# A nanobody at the surface of phosphoribosylanthranilate isomerase

The starting design was a 119-residue nanobody directed at a bacterial N-(5'-phosphoribosyl)anthranilate isomerase, an enzyme of tryptophan biosynthesis. Nothing was measured in the laboratory: all structures and effects on binding were computed.

Target sequence: MVKVKVCGITNLEDLFLVDNLGADFVGFIMYPASPRYVGERLPELLSTKTKAKKVVVFVNPTYEEARRALDLGAEFIQLHGDEDIQFAKKIGIERVIKAFRVKEEFRVKALKPFVEAYAILLDAYDDRAFGGTGKTFNWKKAKEAVEKGYRIFLAGGLNPDNVVLAIKEVNPFGIDLSSGLELYPGRKDPQKVERLFRVIRERCNHPSKTLGSAYTEPASSTAGATRPKTKA

Starting nanobody: QVQLVESGGGLVQAGGSLRLSCTASGRISSNYYMAWFRQAPGKEREFLATVMWGGGYTYYMDSVKGRFTISRDKGKNTVYLQMDSLKPEDTAVYYCTAGNSDYFIYDYWGQGTQVTVSS

Computed backbone of the complex, before any changes:
């Protein structure tokens, strides 16, 4: 069964909504350039009891910033900048989700240093706006990474309308959604969130091809590249 | 290959104003964010403001809110930073940036334009 990560949670109402609906992971952003930045609200969000695993997202943090998030209750640190493997190891590689922007020049071999991370997040989105290739769903490189055995969170423009196709095409360990579930940046839309979990449950209950061949078996990434989920 | 070209930097007296411009070489999709960052000597890059290309949504750091205004002109393929009430501590290289990530990761960067505010 594919894992569901809902990122950009900024308040307790949205946290409880997504946790009650069955999110496997929730993300809190500690990157000031994002309108979803939680700042001083982080301790309250991390101390709130949830079934979902808690992920704190940084872009090029200091070690002290990452360690503080872990001390406050983060289970994973998502590194979304230019962080190298030595920095990830210093945090504790098994608690790291390392994110990559999948641009035209991205190659799957770039993932190799981070094979021991808890997971890789691929922020896969087309770049047609600036003269890119114009491919509408640039999931080909994410699929290649999954086939090479990496534990992949697929991100980038996912919403309830495209997520089932993304799961079929990529077969990721998990999916990552933020703006596709929102009324506006930093505020989740309960109807979109409810619809997300409904379409995923319907896929699991009907693994055969209800919409031709668009719906296939759940995205299990555990074959060949399983990461332990147990904590010390 | 995408290019962002900044202009409008220079020397200005404290209390003065400058308008920075940044023209993109290619078509900008409605889901892109354009932003300004700056880097003072010996300091880390600092995010200042962002604007969504399609809808015009803006977001500012508190340190510049009220003094700086980000805007865009879709017809000219250009984003602006109007900087008012300039202070010597605003002296920096100013960078135009663009991205479309939900995480507000800016994939495209200009070469930067120098702003110097004299006392």

Numbering runs sequentially along each chain. The binder's CDR3 placed Tyr103 among the target's strands, with Asp102 beside target Ser179 and Asp107 paired with target Arg101. CDR2 lay against the target loop from Pro32 to Pro35, while CDR1 rested on target Ala129 and Phe130. This design was the first reference, the running best from which each variant was made and against which it was judged.

## The acidic residues of CDR3

The first variant combined Tyr57Thr in CDR2 with Asp107Tyr in CDR3. Tyr57 had rested against target Pro35 and Pro185, and Asp107 had formed a salt bridge with target Arg101. The pair was predicted to diminish binding greatly. Neither new residue held a steady contact, the pose shifted, and binder Val2, Ile28 and Tyr32 left target Phe130. Either substitution could have been responsible.

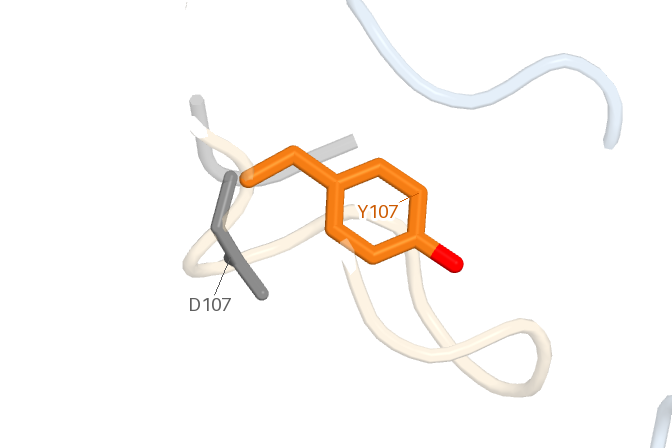
Asp107Tyr, with the old binder laid onto the new pose, the old side chain gray and the new one orange; target residues, blue in close-ups, are too distant to be drawn here. Each close-up shows one of several predicted models, with close polar atoms joined by dashes; the text goes by what most predictions agree on, which may be fewer bonds.

Arg27Ile in CDR1 came with Asp102Thr in CDR3. Arg27 had only grazed target Ala129 and Phe130, whereas Asp102 had lain against target Ser178 and hydrogen-bonded to the side chain and backbone of Ser179. This variant was far inferior by the score. Ile27 stayed peripheral, and Thr102 kept only a backbone hydrogen bond to target Arg36. Binder Tyr59 also lost its bonds to target Pro32 and Ser34. Threonine probably could not replace the carboxylate as an acceptor, although its effect was not isolated.

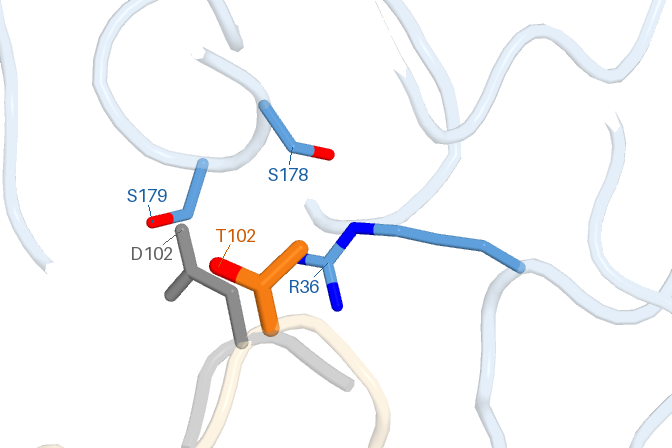
Asp102Thr beside target Arg36, Ser178 and Ser179.

Gly26Ala changed a CDR1 residue with no steady contact, while Asp107Leu replaced the partner of target Arg101. The result was expected to be a weaker binder. Ala26 met target Ala129 and Leu107 met target Tyr125, but the salt bridge was gone, as were hydrogen bonds to target Tyr31 and Ser34. The added packing apparently did not repay those polar losses.

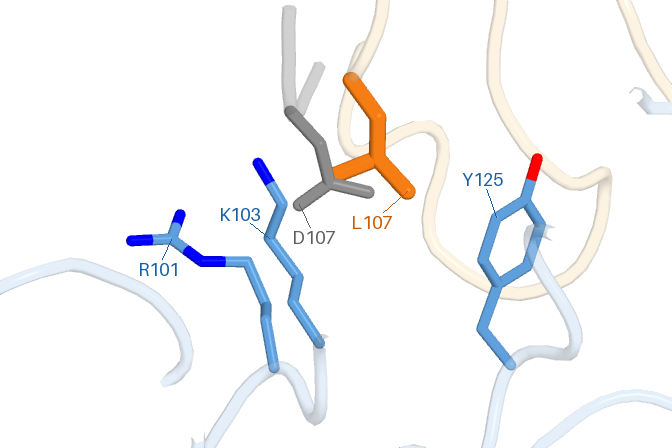
Asp107Leu with target Arg101, Lys103 and Tyr125.

## Around the target's Pro35 loop

Phe104Leu altered a CDR3 residue that had covered target Ser34 and Pro35 and hydrogen-bonded through its backbone to target Tyr31. It was predicted to diminish binding. Leucine preserved the packing but not the hydrogen bond, and binder Tyr59 and Met61 lost contacts with the same loop. The branched hydrocarbon may have fitted this surface less well.

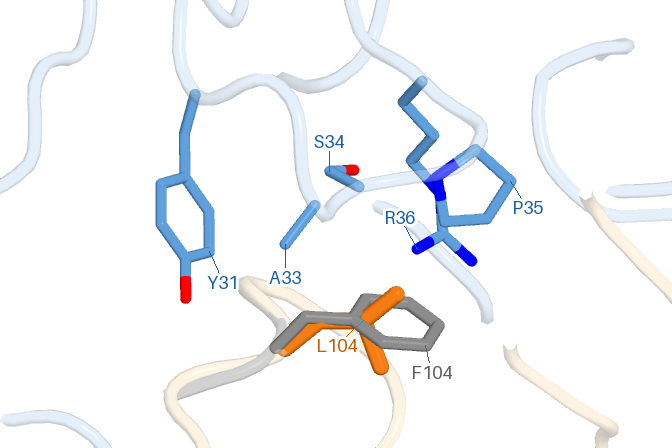
Phe104Leu against target Tyr31, Ser34 and Pro35.

Still on the starting design, Asn31Arg in CDR1 was paired with Phe104Asn. Asn31 had brushed target Tyr125, and Phe104 had sat on target Ser34 and Pro35. This variant was superior by the score and became the reference. Arg31 lightly touched target Gly156 and Gly157, while Asn104 lay against Ser34 without the backbone bond to target Tyr31. These contacts did not explain the gain, and neither substitution could be credited alone. They did show that neither the ring nor that bond was indispensable.

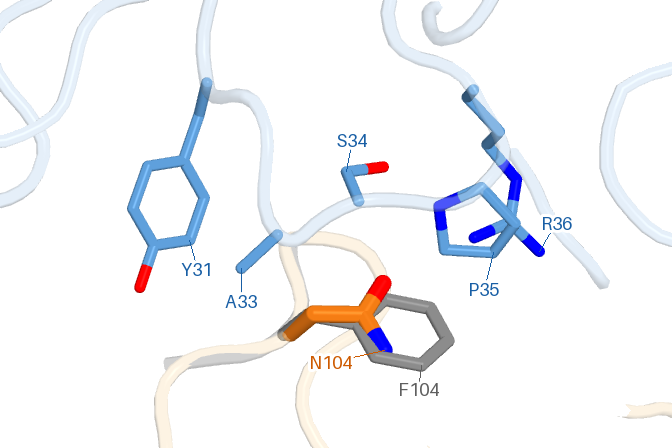
Phe104Asn near target Tyr31, Ser34 and Pro35.

Tyr106Leu and Tyr108Met replaced aromatic residues late in CDR3. In the new reference, Tyr106 had skimmed target Ala33, and Tyr108 had leaned on target Asp127 and Phe130 while bonding to the Asp127 backbone. A much weaker binder was expected. The variant could not be placed on the target with confidence, so its contacts offered no explanation. Losing the ring and hydroxyl of Tyr108 was one plausible cause.

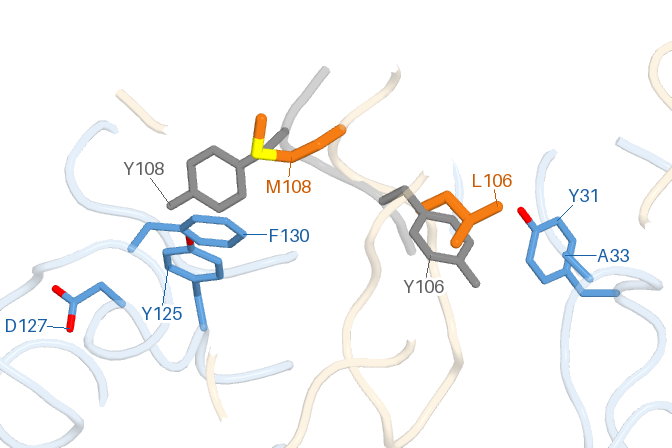
Tyr106Leu and Tyr108Met with target Ala33, Asp127 and Phe130.

Tyr57Ser changed only the CDR2 tyrosine that had spanned target Pro35 and Pro185. It was predicted to diminish binding sharply. Serine scarcely reached Pro185, and neighboring binder Tyr59 lost its packing against target Ala33 and its bond to Ser34. Aromatic faces stack well against proline rings, and a short hydroxyl side chain probably could not fill the space, a reading that also fitted the earlier threonine.

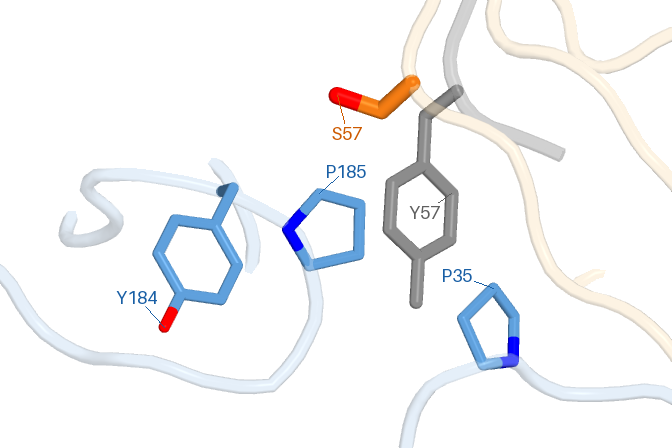
Tyr57Ser beside target Pro35, Tyr184 and Pro185.

Tyr33Trp enlarged a CDR1 residue that had touched target Pro35. The substitution was predicted to boost binding, and it joined Arg31 and Asn104 in the reference. Tryptophan reached both Pro35 and Pro185 of the target. Binder Tyr57 exchanged Pro35 for target Tyr184, and binder Tyr106 gained a hydrogen bond to the backbone of target Ala33. The broader indole likely bridged the proline-bearing loops more fully.

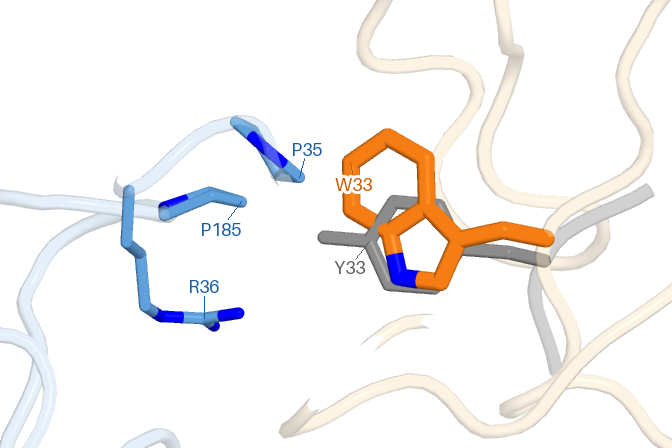
Tyr33Trp with target Pro35, Arg36 and Pro185.

## The strand-lined pocket and its rim

Tyr59Leu in CDR2 accompanied Tyr103His in CDR3. Tyr59 had lain along target Pro32 to Pro35, bonding to that loop's backbone. Tyr103 had nestled among target Cys7, Ile29, Val57 and His80, with hydrogen bonds to Lys5 and Asp176. By the score, the variant was far inferior. Leu59 retained only Pro35 and His103 only His80. Both sites seemed to suit a long aromatic side chain with a polar tip, though their shares of the loss could not be separated.

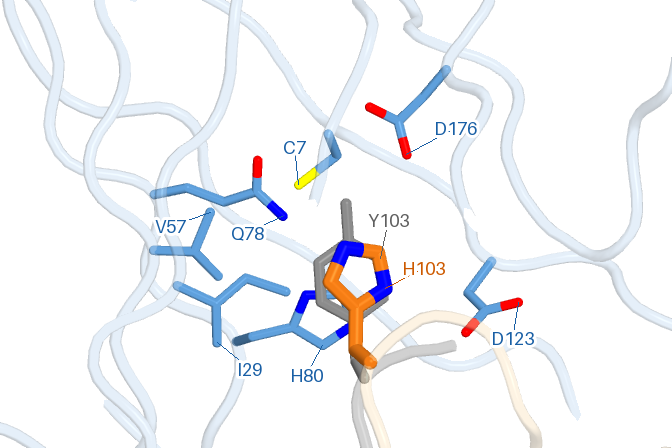
Tyr103His with target Cys7, Ile29, Val57, His80 and Asp176.

Asp102Tyr put a large ring in place of the residue bonded to target Arg36 and Ser179. This design was expected to be a far weaker binder. Tyrosine found many new partners, touching target Ala155, Gly156 and Asp176 through Ser178 and hydrogen-bonding to Asp176 and Leu177, but the original bonds disappeared. As with threonine, the likely problem was the loss of a compact, charged acceptor at Ser179, for which a wider spread of contacts did not compensate.

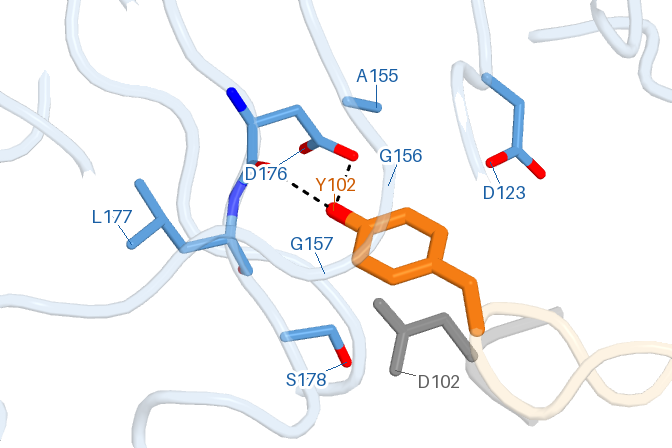
Asp102Tyr among target Ala155, Gly156, Asp176, Leu177 and Ser178.

Tyr106Lys and Asp107Asn together made CDR3 more positive. Tyr106 had bonded to the backbone of target Ala33, and Asp107 had paired with target Arg101. Binding was predicted to diminish steeply. Lys106 lay near the like charges of target Arg101 and Lys103, and Asn107 merely grazed target Pro35. The nanobody shifted, losing CDR1 contacts with target Asp127, Tyr125 and Pro35. Repulsion may have compounded the loss of the salt bridge.

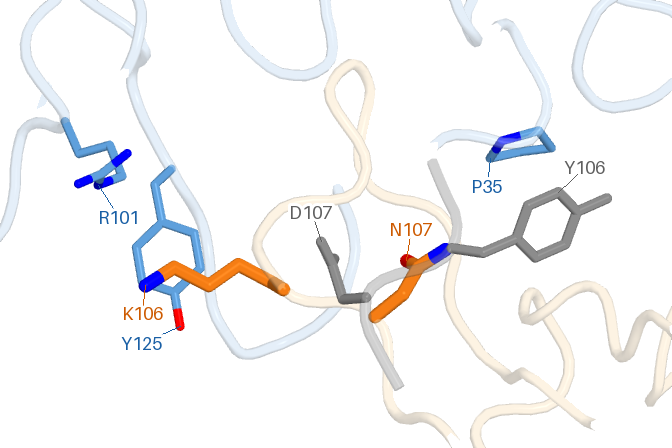
Tyr106Lys and Asp107Asn with target Pro35, Arg101 and Tyr125, the old binder laid onto the new pose.

## CDR1 and the target surface near Asp127

Ser29Asn lengthened a CDR1 residue that had touched and hydrogen-bonded to target Asp127. Predicted binding was essentially unchanged, and the reference was retained. Asn29 had no steady contact, but binder Tyr108 gained a bond to Asp127, and binder Val2 and Tyr32 met target Ala129 and Tyr125, respectively. These adjustments may have offset the loss.

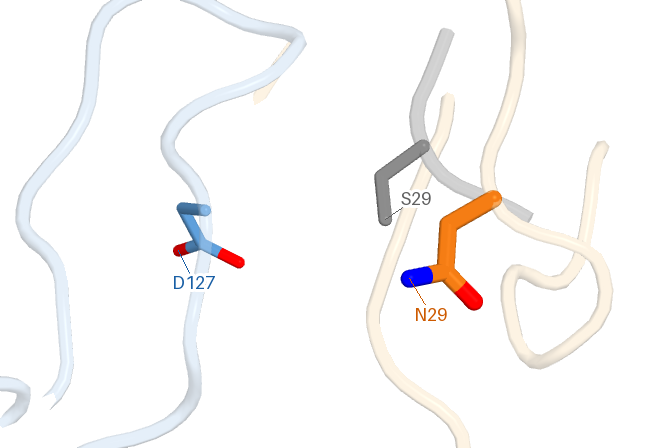
Ser29Asn beside target Asp127.

Next door, Ser30Arg replaced a serine that had made no lasting contact with the target. The variant was about level by the score and was not carried forward. Arginine found no steady partner either, which probably explained why its size and charge mattered so little.

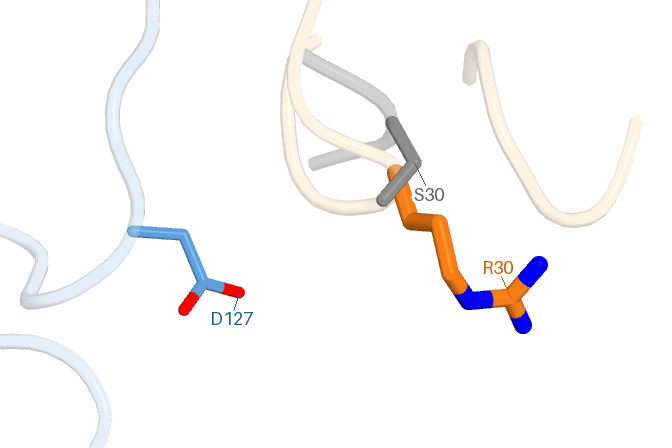
Ser30Arg with target Asp127.

Ser29Ala removed the hydroxyl from the serine bonded to target Asp127. It was expected to bind about as well as the reference, which stayed in place. Alanine only brushed target Phe130. Taken with the asparagine variant, this suggested that the hydrogen bond contributed little, perhaps because water could replace it.

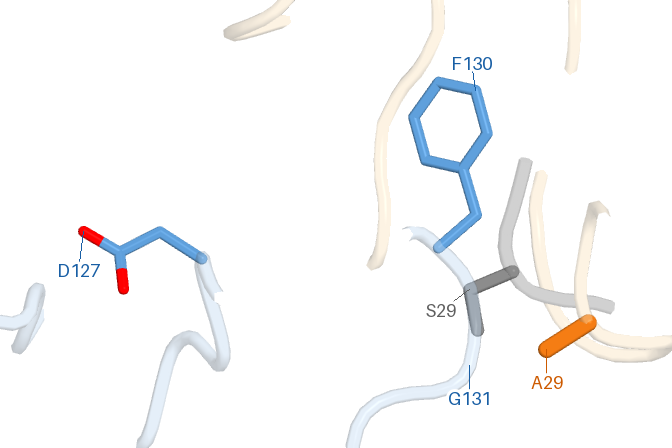
Ser29Ala near target Asp127, Phe130 and Gly131.

Tyr32Asn in CDR1 was combined with Asp107Gly. Tyr32 had made only glancing contact with target Asp127, while Asp107 had held the salt bridge to target Arg101. A much weaker binder was expected. Neither replacement kept a steady contact, the pose moved, and binder Ser29 and Tyr106 lost their hydrogen bonds. The missing charge pair was again a likely cause, although glycine's flexibility or the lost ring could have contributed.

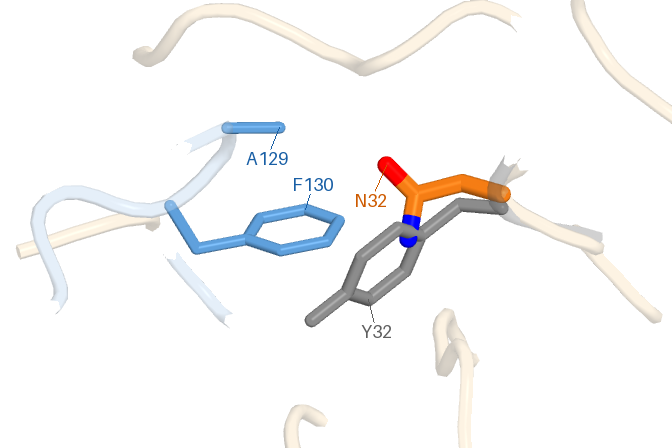
Tyr32Asn with target Ala129 and Phe130, the old binder laid onto the new pose.

## The interface as a whole

The best design carried Asn31Arg, Tyr33Trp and Phe104Asn. It was far superior to the start by the score, and its interface was predicted with confidence. In this model, binder Arg31 hydrogen-bonded to target Tyr125, and binder Asn104 lay against target Ser34 and Pro35.

Final nanobody: QVQLVESGGGLVQAGGSLRLSCTASGRISSRYWMAWFRQAPGKEREFLATVMWGGGYTYYMDSVKGRFTISRDKGKNTVYLQMDSLKPEDTAVYYCTAGNSDYNIYDYWGQGTQVTVSS

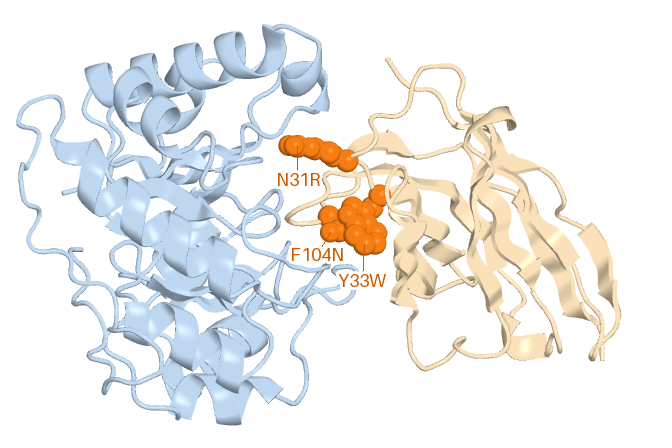
The final complex, with the target pale blue, the binder pale orange and the side chains that differ from the start as orange spheres.

The predictions favored broad aromatic faces over the target's prolines, with tryptophan at binder position 33 and tyrosine at 57, and an aspartate at 102 to engage target Ser179. Single substitutions supported each choice. Paired substitutions pointed, less directly, to tyrosine at 103 for the pocket, tyrosines at 59, 106 and 108 around it, and aspartate at 107 opposite target Arg101. Every variant lacking that aspartate fared worse, though each carried another change. Asparagine at binder position 104 was favored in company with arginine at 31, whereas leucine at 104 was disfavored.

Binder positions 29 and 30 tolerated the substitutions tried. The predictions argued against shrinking the interface tyrosines, bringing positive charge near target Arg101 and Lys103, and trading the CDR3 carboxylates for extra packing.